# Reading a minibinder's interface with a bacterial acetyltransferase

The starting design, a helical minibinder of 93 residues, sits against strands and loops of [ribosomal protein bS18]-alanine N-acetyltransferase from Bacillota. Every structure and binding effect here is predicted; none is measured.

Target: MLLQDLDQVLQVERRAFTAPWSRAAFLGELVENKLARYVVAELDGRVVGYGGLWLILDEGHVTNIAVDPDYRGRKLGDKLLRTLMSLCAANGGRKMTLEVRVSNTVAQNLYRKYGFERVGLRKGYYTDNKEDAIIMWVDLPPMDRVTAGGELI

Starting design: SKEAEERERALSLRARALVAMVLAAKTKQDFYFPLTAALKVYEVRVENAKGKLRKAIKKELTETIEILNADHIKKFGDGIDEHSMERAKKIAS

A model of the two together, with the target as the first chain:
């Protein structure tokens, strides 16, 4: 994700979430937060999704995976997740974690497909409706086990 | 060694900055991202250290997690989740 992507990322964010991040929050992540890594999904030169994580030593902590509602159902979330997992491993990450709504069975199934396992619950985690979050973790293989295309399993 | 002391100093400052972010949090999401990061930093600090320094870092973590759990109760009405608390206990054990 480049600074020039930010306007389109903010449009995706506002369309995807009831409590979107501000421009200032994204600028802080891109410019000031050395732990942050963000990627965009583009379709025909348009940003239609993004994902991000904090890389803390050997752990990737997913901040968000967002897809424009008009472009859902095209496996863009799957591609964004695979890209974040690959990025994490390439930068020395050995584990990843995320939170997901208990009601979001689609996302939970996607995460399980890539080896994430439930390890706990955070009660009332989401501000909008006080929904609980499932805590999920995955172990990543070392980067030297990745194929010549840089794909992560 | 000189490099190990410099690394521990840098990680100690990082842990303090992350704990400050936890204390400034107004939502559970803003609480748990820096908390989870801080726990990883403490884990590495304990792994790198030996002897009295290792014991001091474990004590610092124990005291810190007690403060942060009380802060979580004050802000949100419940304690830090069981998984995070067990992780802190394992690092400090």
């Amino acid at each position: 994700m480049l600074l020039q992507d930010l306007d389109q990322v903010l449009q995706v964010e506002r369309r995807a979430f009831t409590a979107p991040w501000s421009r200032a929050a994204f600028l802080g992540e891109l410019v000031e937060n050395k732990l942050a890594r963000y990627v965009v999904a583009e379709l025909d030169g348009r940003v239609v999704g993004y994902g991000g994580l904090w890389l803390i030593l050997d752990e990737g902590h997913v901040t968000n995976i967002a897809v424009d509602p008009d472009y859902r159902g095209r496996k863009l979330g799957d591609k964004l997740l695979r890209t974040l997992m690959s990025l994490c491993a390439a930068n020395g990450g050995r584990k990843m974690t995320l939170e997901v709504r208990v009601s979001n069975t689609v996302a939970q199934n996607l995460y399980r497909k890539y080896g994430f396992e439930r390890v706990g619950l955070r009660k009332g985690y989401y501000t909008d409706n006080k929904e609980d979050a499932i805590i999920m973790w995955v172990d990543l293989p070392p980067m030297d086990r990745v194929t010549a295309g840089g794909e992560l399993i | 060694s000189k490099e190990a002391e410099e690394r521990e100093r840098a990680l100690s400052l990082r842990a303090r900055a992350l704990v400050a972010m936890v204390l400034a949090a107004k939502t559970k999401q803003d609480f748990y991202f820096p908390l989870t990061a801080a726990l990883k930093v403490y884990e590495v600090r304990v792994e790198n250290a030996k002897g009295k320094l290792r014991k001091a870092i474990k004590k610092e973590l124990t005291e810190t997690i007690e403060i942060l759990n009380a802060d979580h109760i004050k802000k949100f009405g419940d304690g830090i989740d069981e998984h995070s608390m067990e992780r802190a206990k394992k690092i400090a054990s």

Binder helix 2 makes most of the contacts, running from the target's Arg122 and Tyr125, past Trp54 and Ile56, to acidic Asp58 and Glu59. Binder Asp81, in a loop, forms a salt bridge with target Arg122, while helix 4 reaches target Val119, Arg122 and Glu59.

Each round mutates the best design so far and is compared with it. Only improvements are carried forward.

## Helix 2 and its neighbours

Round 1. What is the predicted binding outcome of Y32P/F33M?

Result: A large reduction, with no reliable pose. In helix 2, binder Tyr32 originally rests against target Arg122 and Tyr125, and Phe33 against target Trp54, Val62 and Thr63. Both rings go, and proline may also distort the helix.

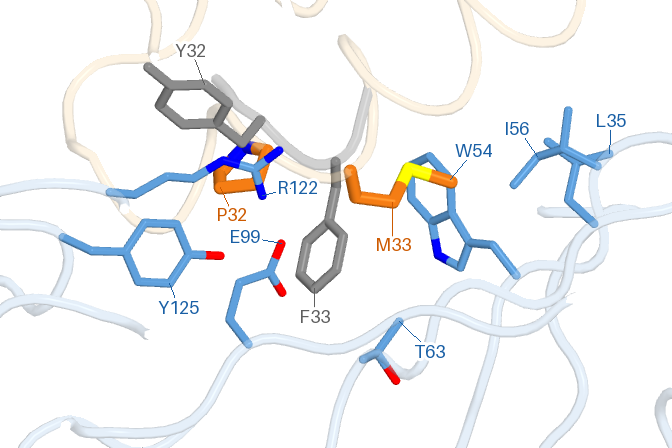
Y32P/F33M overlaid on the earlier pose near target Trp54, Arg122 and Tyr125, with old side chains gray, new ones orange and target residues blue. Only one of the repeated predictions is pictured each time, with dashes for its possible hydrogen bonds; only those that persist from model to model count as bonds in the text.

Round 2. True or false: K28E/F33Y/T36N would cost the binder some predicted binding.

Result: True, a great deal. Along helix 2, Tyr33 and Asn36 add hydrogen bonds to the target's Thr63 backbone and Arg122, respectively. Binder Glu28, however, lacks lysine's bond to the target's Lys123 backbone, which a carboxylate may be unable to replace.

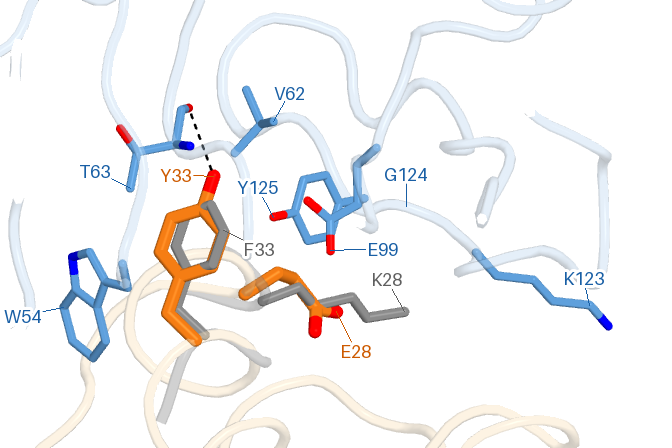
F33Y and K28E beside target Trp54, Thr63, Lys123 and Tyr125.

Round 3. Should we expect V41A/D81A to leave binding intact, or change it?

Result: Change it, much for the worse, leaving no dependable pose. Binder Val41, in helix 2, only grazes target Ile56 and Leu57, so losing Asp81's salt bridge to target Arg122 seems the likelier cause.

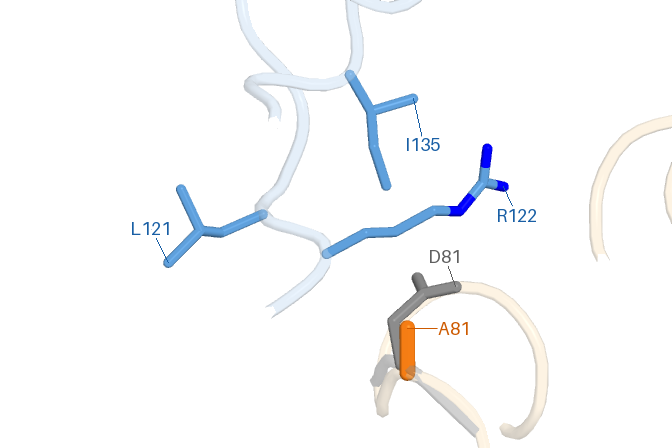
D81A overlaid on the earlier pose near target Leu121, Arg122 and Ile135.

Round 4. True or false: F33Y/K40Y weakens predicted binding.

Result: True, it weakens. Binder Tyr33 again bonds to the target's Thr63 backbone, and helix 1 gains contacts. But Tyr40, in helix 2, trades lysine's salt bridges with target Asp58 and Glu59 for a hydrogen bond to Asp58, perhaps a poor exchange.

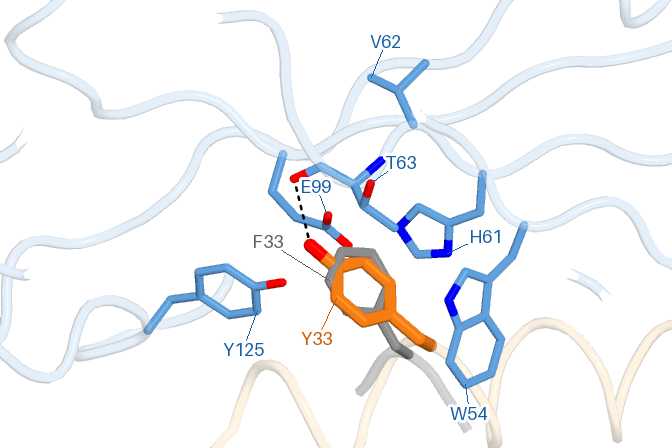
F33Y beside target Trp54, His61 and Thr63.

Round 5. Imagine a version differing only by P34W/V41I. How would its predicted affinity compare?

Result: Far lower, with its placement uncertain. These helix 2 positions start out just brushing the target, Pro34 at Trp54 and Val41 at Ile56 and Leu57. Larger side chains may not fit, though the contacts cannot confirm this.

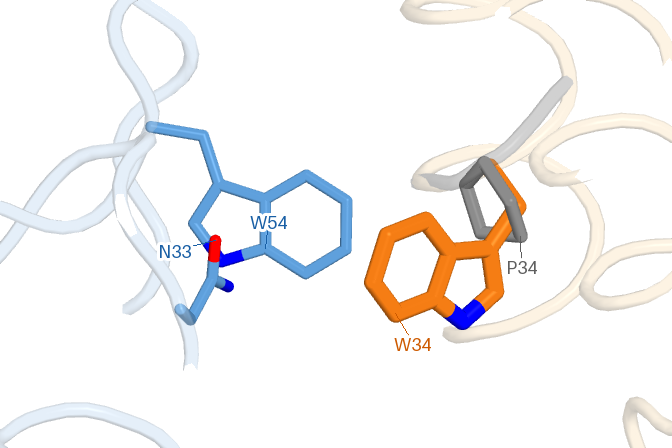
P34W overlaid on the earlier pose near target Asn33 and Trp54.

## The charged patches

Round 6. What is the predicted outcome of K28R/A37H/D81E?

Result: A large reduction. Binder Arg28 adds a backbone bond to target Gly124, His37 in helix 2 keeps alanine's contact with target Ile56, and Glu81 still pairs with target Arg122. Binder Ser84 loses its bond to that arginine, possibly because the longer acid shifts it.

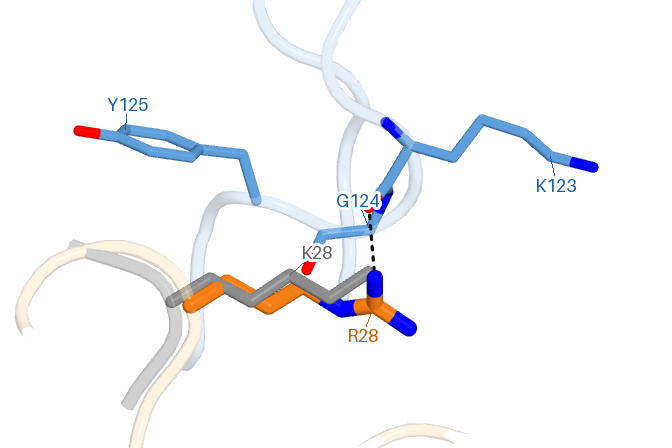
K28R beside target Lys123, Gly124 and Tyr125.

Round 7. True or false: L18K/K40Q/S84Y would cost predicted binding.

Result: True, heavily, and no clear pose emerges. Binder Leu18, in helix 1, has no steady target contact to lose. Gln40, however, cannot make lysine's salt bridges, and Tyr84 replaces the small helix 4 serine that bonds to target Arg122.

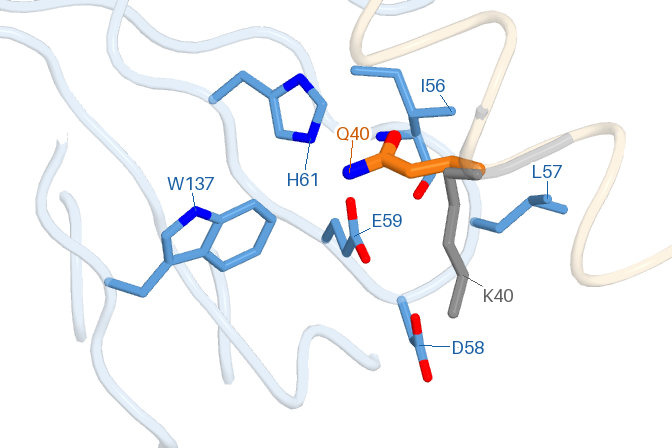
K40Q overlaid on the earlier pose near target Asp58 and Glu59.

Round 8. Should we expect K40R/D81E/H83R to preserve binding, or change it?

Result: Change it, sharply for the worse, with no trustworthy pose. Binder positions 40 and 81 keep their charges, so shape may matter too. Arg83 also puts a charge where helix 4's histidine meets hydrophobic target Val119.

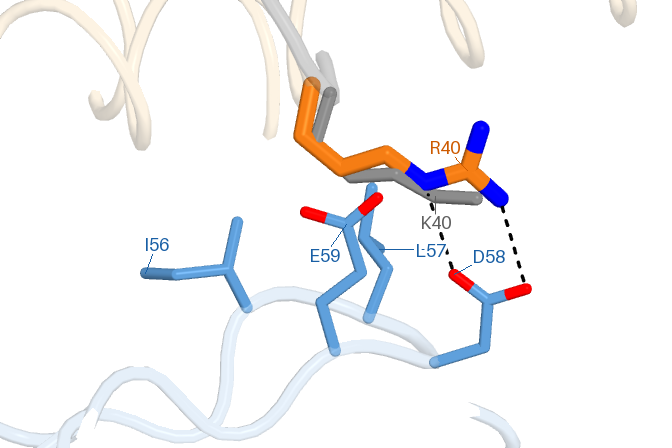
K40R beside target Ile56, Leu57, Asp58 and Glu59.

Round 9. True or false: T36K/V41Q/R87E weakens predicted binding.

Result: True, greatly. Binder Lys36 keeps threonine's contact with target His61 and pairs with target Glu99, but approaches the positive Arg122. Binder Gln41 remains peripheral, and Glu87, in helix 4, loses arginine's salt bridge to target Glu59. Poorer charge matching is a plausible explanation.

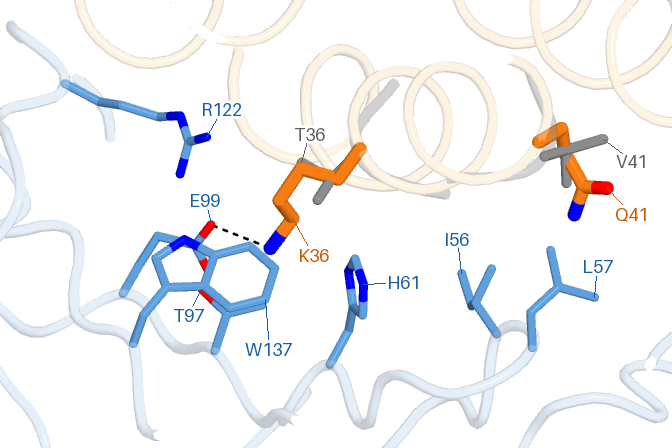
T36K/V41Q beside target Leu57, His61, Glu99 and Arg122.

## The surfaces around target Trp54 and Trp137

Round 10. Imagine a version differing only by L18F/A24P/I67E. How would its predicted affinity compare?

Result: Higher, so all three mutations carry forward. Unlike leucine, binder Phe18 reaches target Leu35 and Ile56, and binder Met21 now meets target Trp54. Pro24, in a loop, and Glu67, in helix 3, still make no steady target contact. Added hydrophobic packing may explain the gain, though no mutation is tested alone.

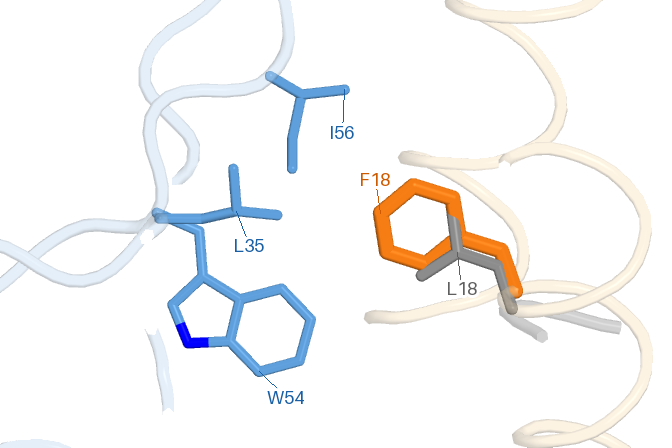
L18F beside target Leu35, Trp54 and Ile56.

Round 11. What is the predicted outcome of A37M/K40E/D81N?

Result: A large reduction, without a reliable pose. Binder Glu40 brings a negative charge to the site facing target Asp58 and Glu59, Asn81 cannot form a salt bridge with target Arg122, and Met37 may crowd target Ile56.

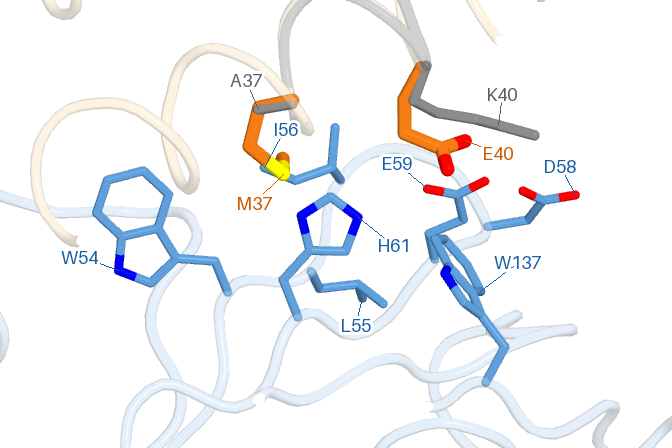
K40E and A37M overlaid on the earlier pose near target Ile56, Asp58 and Glu59.

Round 12. True or false: F18L/K28F/Y32L would cost predicted binding.

Result: True, severely, and the binder's position becomes uncertain. It gives up the Phe18 ring against target Leu35 and Ile56, the Lys28 amine that bonds to the target backbone, and the Tyr32 ring against target Arg122 and Tyr125.

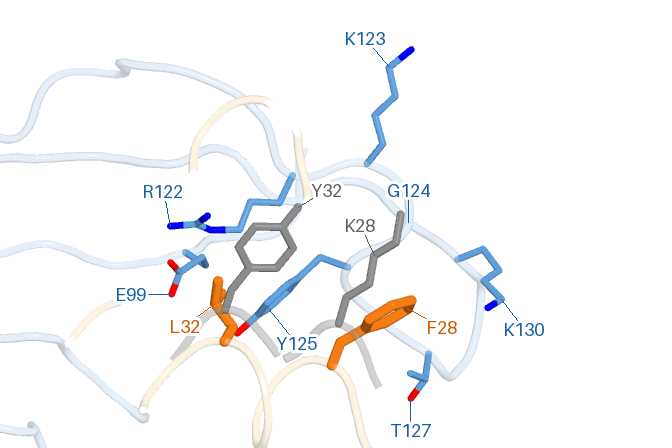
K28F and Y32L beside target Arg122, Lys123 and Tyr125.

Round 13. Should we expect F33Q/H83Y to leave binding intact, or change it?

Result: Change it, for the better, and both mutations carry forward. Binder Tyr83 keeps histidine's contacts with target Val119 and Ile135, adding packing and a hydrogen bond with target Trp137. Of phenylalanine's partners, Gln33 keeps only target Trp54. Binder Ala37 and Arg87 now touch target Trp54 and Trp137, respectively. Tyrosine's longer reach may drive the gain, but its effect is not isolated.

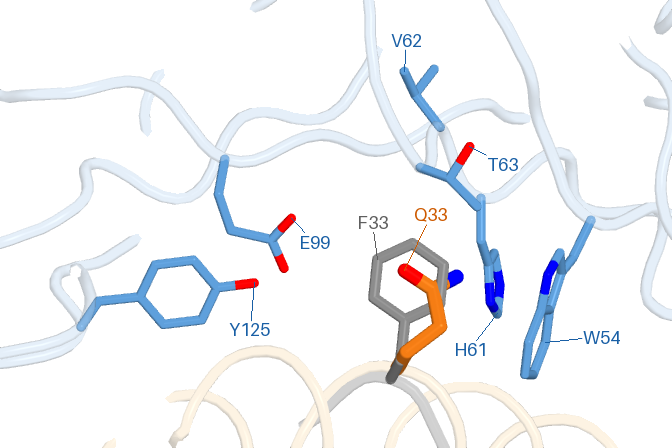
F33Q beside target Trp54, His61, Val62 and Thr63.

Round 14. True or false: Q29W/A37Y/K40R weakens predicted binding.

Result: True, it weakens. In helix 2, Trp29 keeps glutamine's contact with target Tyr125, Arg40 keeps the salt bridges, and Tyr37 additionally reaches target His61. Yet binder Phe18 loses target Leu35 and Trp54, and Met21 loses Trp54, suggesting that the added bulk displaces helix 1.

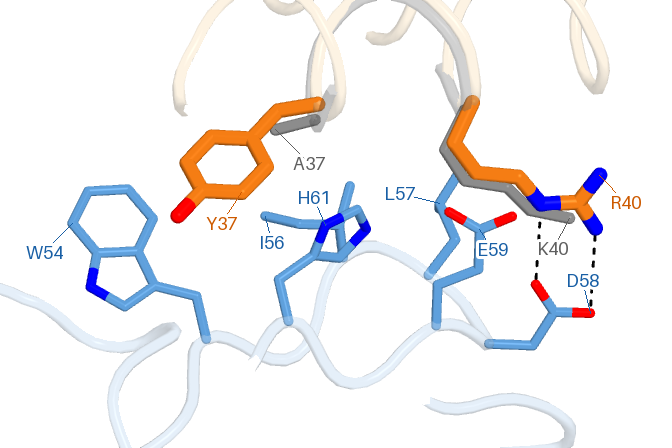
K40R and A37Y beside target Trp54, Ile56, Glu59 and His61.

## The aromatic contacts and the face of helix 2

Round 15. Imagine a version differing only by F18M/Y32M/Y83E. How would its predicted affinity compare?

Result: Far lower, with no dependable pose. The binder loses its rings against target Ile56, Tyr125 and Trp137. Flexible methionines may replace flat surfaces poorly, and Glu83 brings charge to a largely hydrophobic patch.

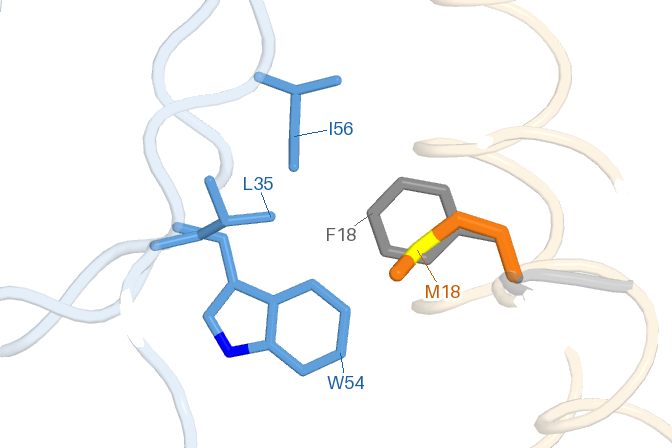
F18M overlaid on the earlier pose near target Leu35, Trp54 and Ile56.

Round 16. What is the predicted outcome of Y32F/V44M?

Result: No meaningful shift, so neither is kept. Binder Phe32 still rests against target Arg122 and Tyr125, suggesting that tyrosine's hydroxyl is dispensable. Met44, in helix 2, retains valine's contact with target Leu57, although binder Leu11 loses its own.

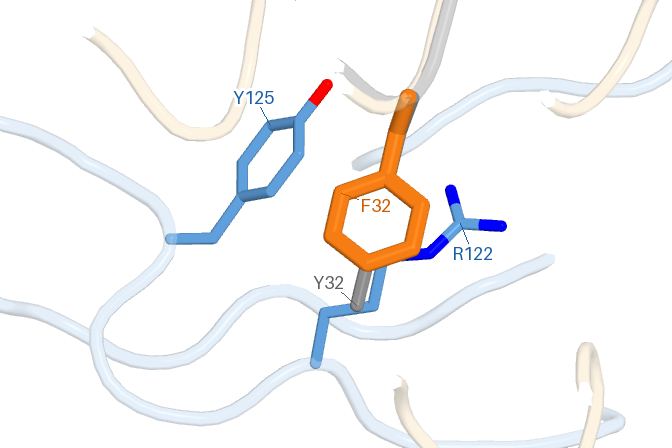
Y32F beside target Arg122 and Tyr125.

Round 17. True or false: Q29K/Q33R/K40H would cost predicted binding.

Result: False; binding is about the same, and the best design so far stands. Binder Lys29 still touches target Tyr125, while Arg33 adds a bond to the target's Thr63 backbone. His40 keeps lysine's packing and replaces its salt bridges with hydrogen bonds to both target acids, which may compensate.

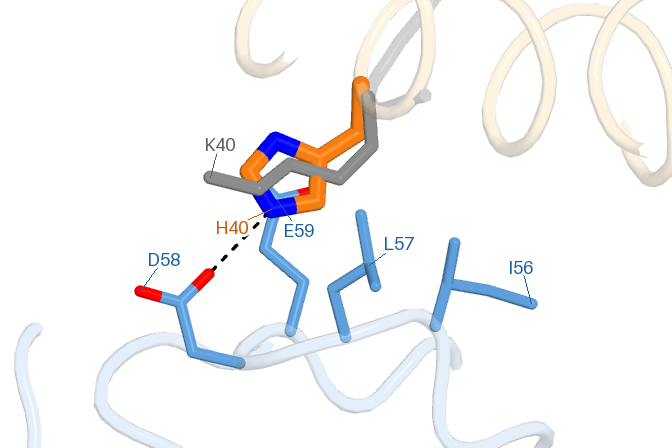
K40H beside target Ile56, Leu57, Asp58 and Glu59.

Round 18. Should we expect Y32N/K40V/Y83E to preserve binding, or change it?

Result: Change it, much for the worse, with no clear pose. The binder again loses both tyrosine rings, and Val40 offers no polar group to target Asp58 or Glu59.

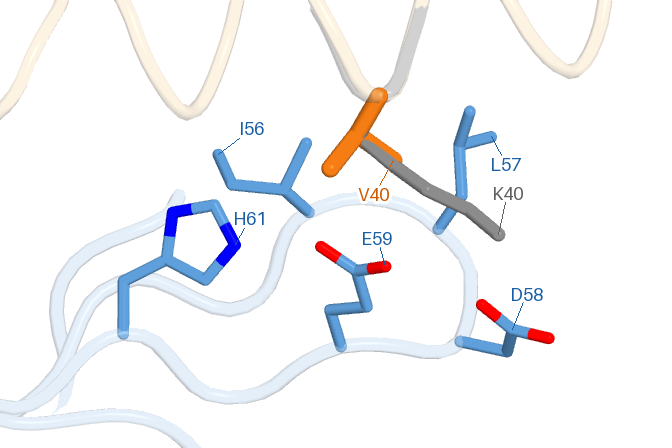
K40V overlaid on the earlier pose near target Ile56, Asp58 and Glu59.

## What this target wants

The best design overall comes from round 13 and carries L18F/A24P/F33Q/I67E/H83Y. It is predicted to bind better than the start, with a confidently modelled interface.

Final design: SKEAEERERALSLRARAFVAMVLPAKTKQDFYQPLTAALKVYEVRVENAKGKLRKAIKKELTETIEELNADHIKKFGDGIDEYSMERAKKIAS

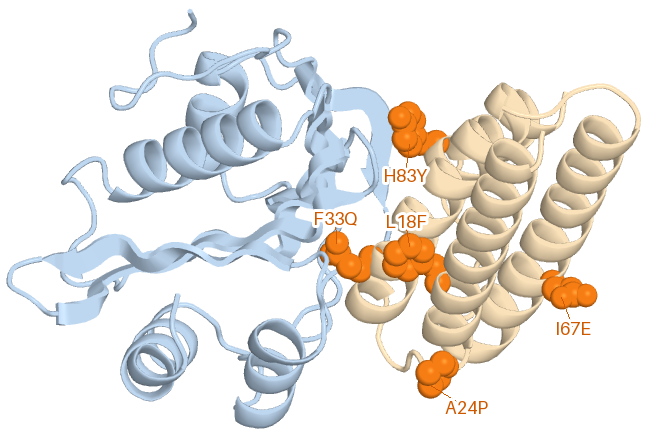
The final complex, with the target pale blue, the binder pale orange and side chains that differ from the start as orange spheres.

Mutations always come in groups, so single-position preferences are inferences. The predictions favor three aromatic side chains on the binder: Phe18 against target Leu35, Trp54 and Ile56; Tyr or Phe at 32 against target Arg122 and Tyr125; and Tyr83 against target Val119, Ile135 and Trp137.

They also favor matched polar partners. Binder Lys28 bonds to the target's Lys123 backbone, Asp81 and Ser84 hold target Arg122, and Arg87 pairs with target Glu59. Binder position 40 suits a side chain that engages both target Asp58 and Glu59, with lysine retained and histidine tolerated in one combination. Binder positions 29, 33 and 44 allow some variation.

The predictions argue against enlarging binder Ala37, replacing Asp81 even with glutamate, dropping the ring at 32, or placing acids at 28, 40, 83 or 87. Extra hydrogen bonds alone do not ensure better predicted binding; both improvements extend hydrophobic contact while keeping the salt bridges.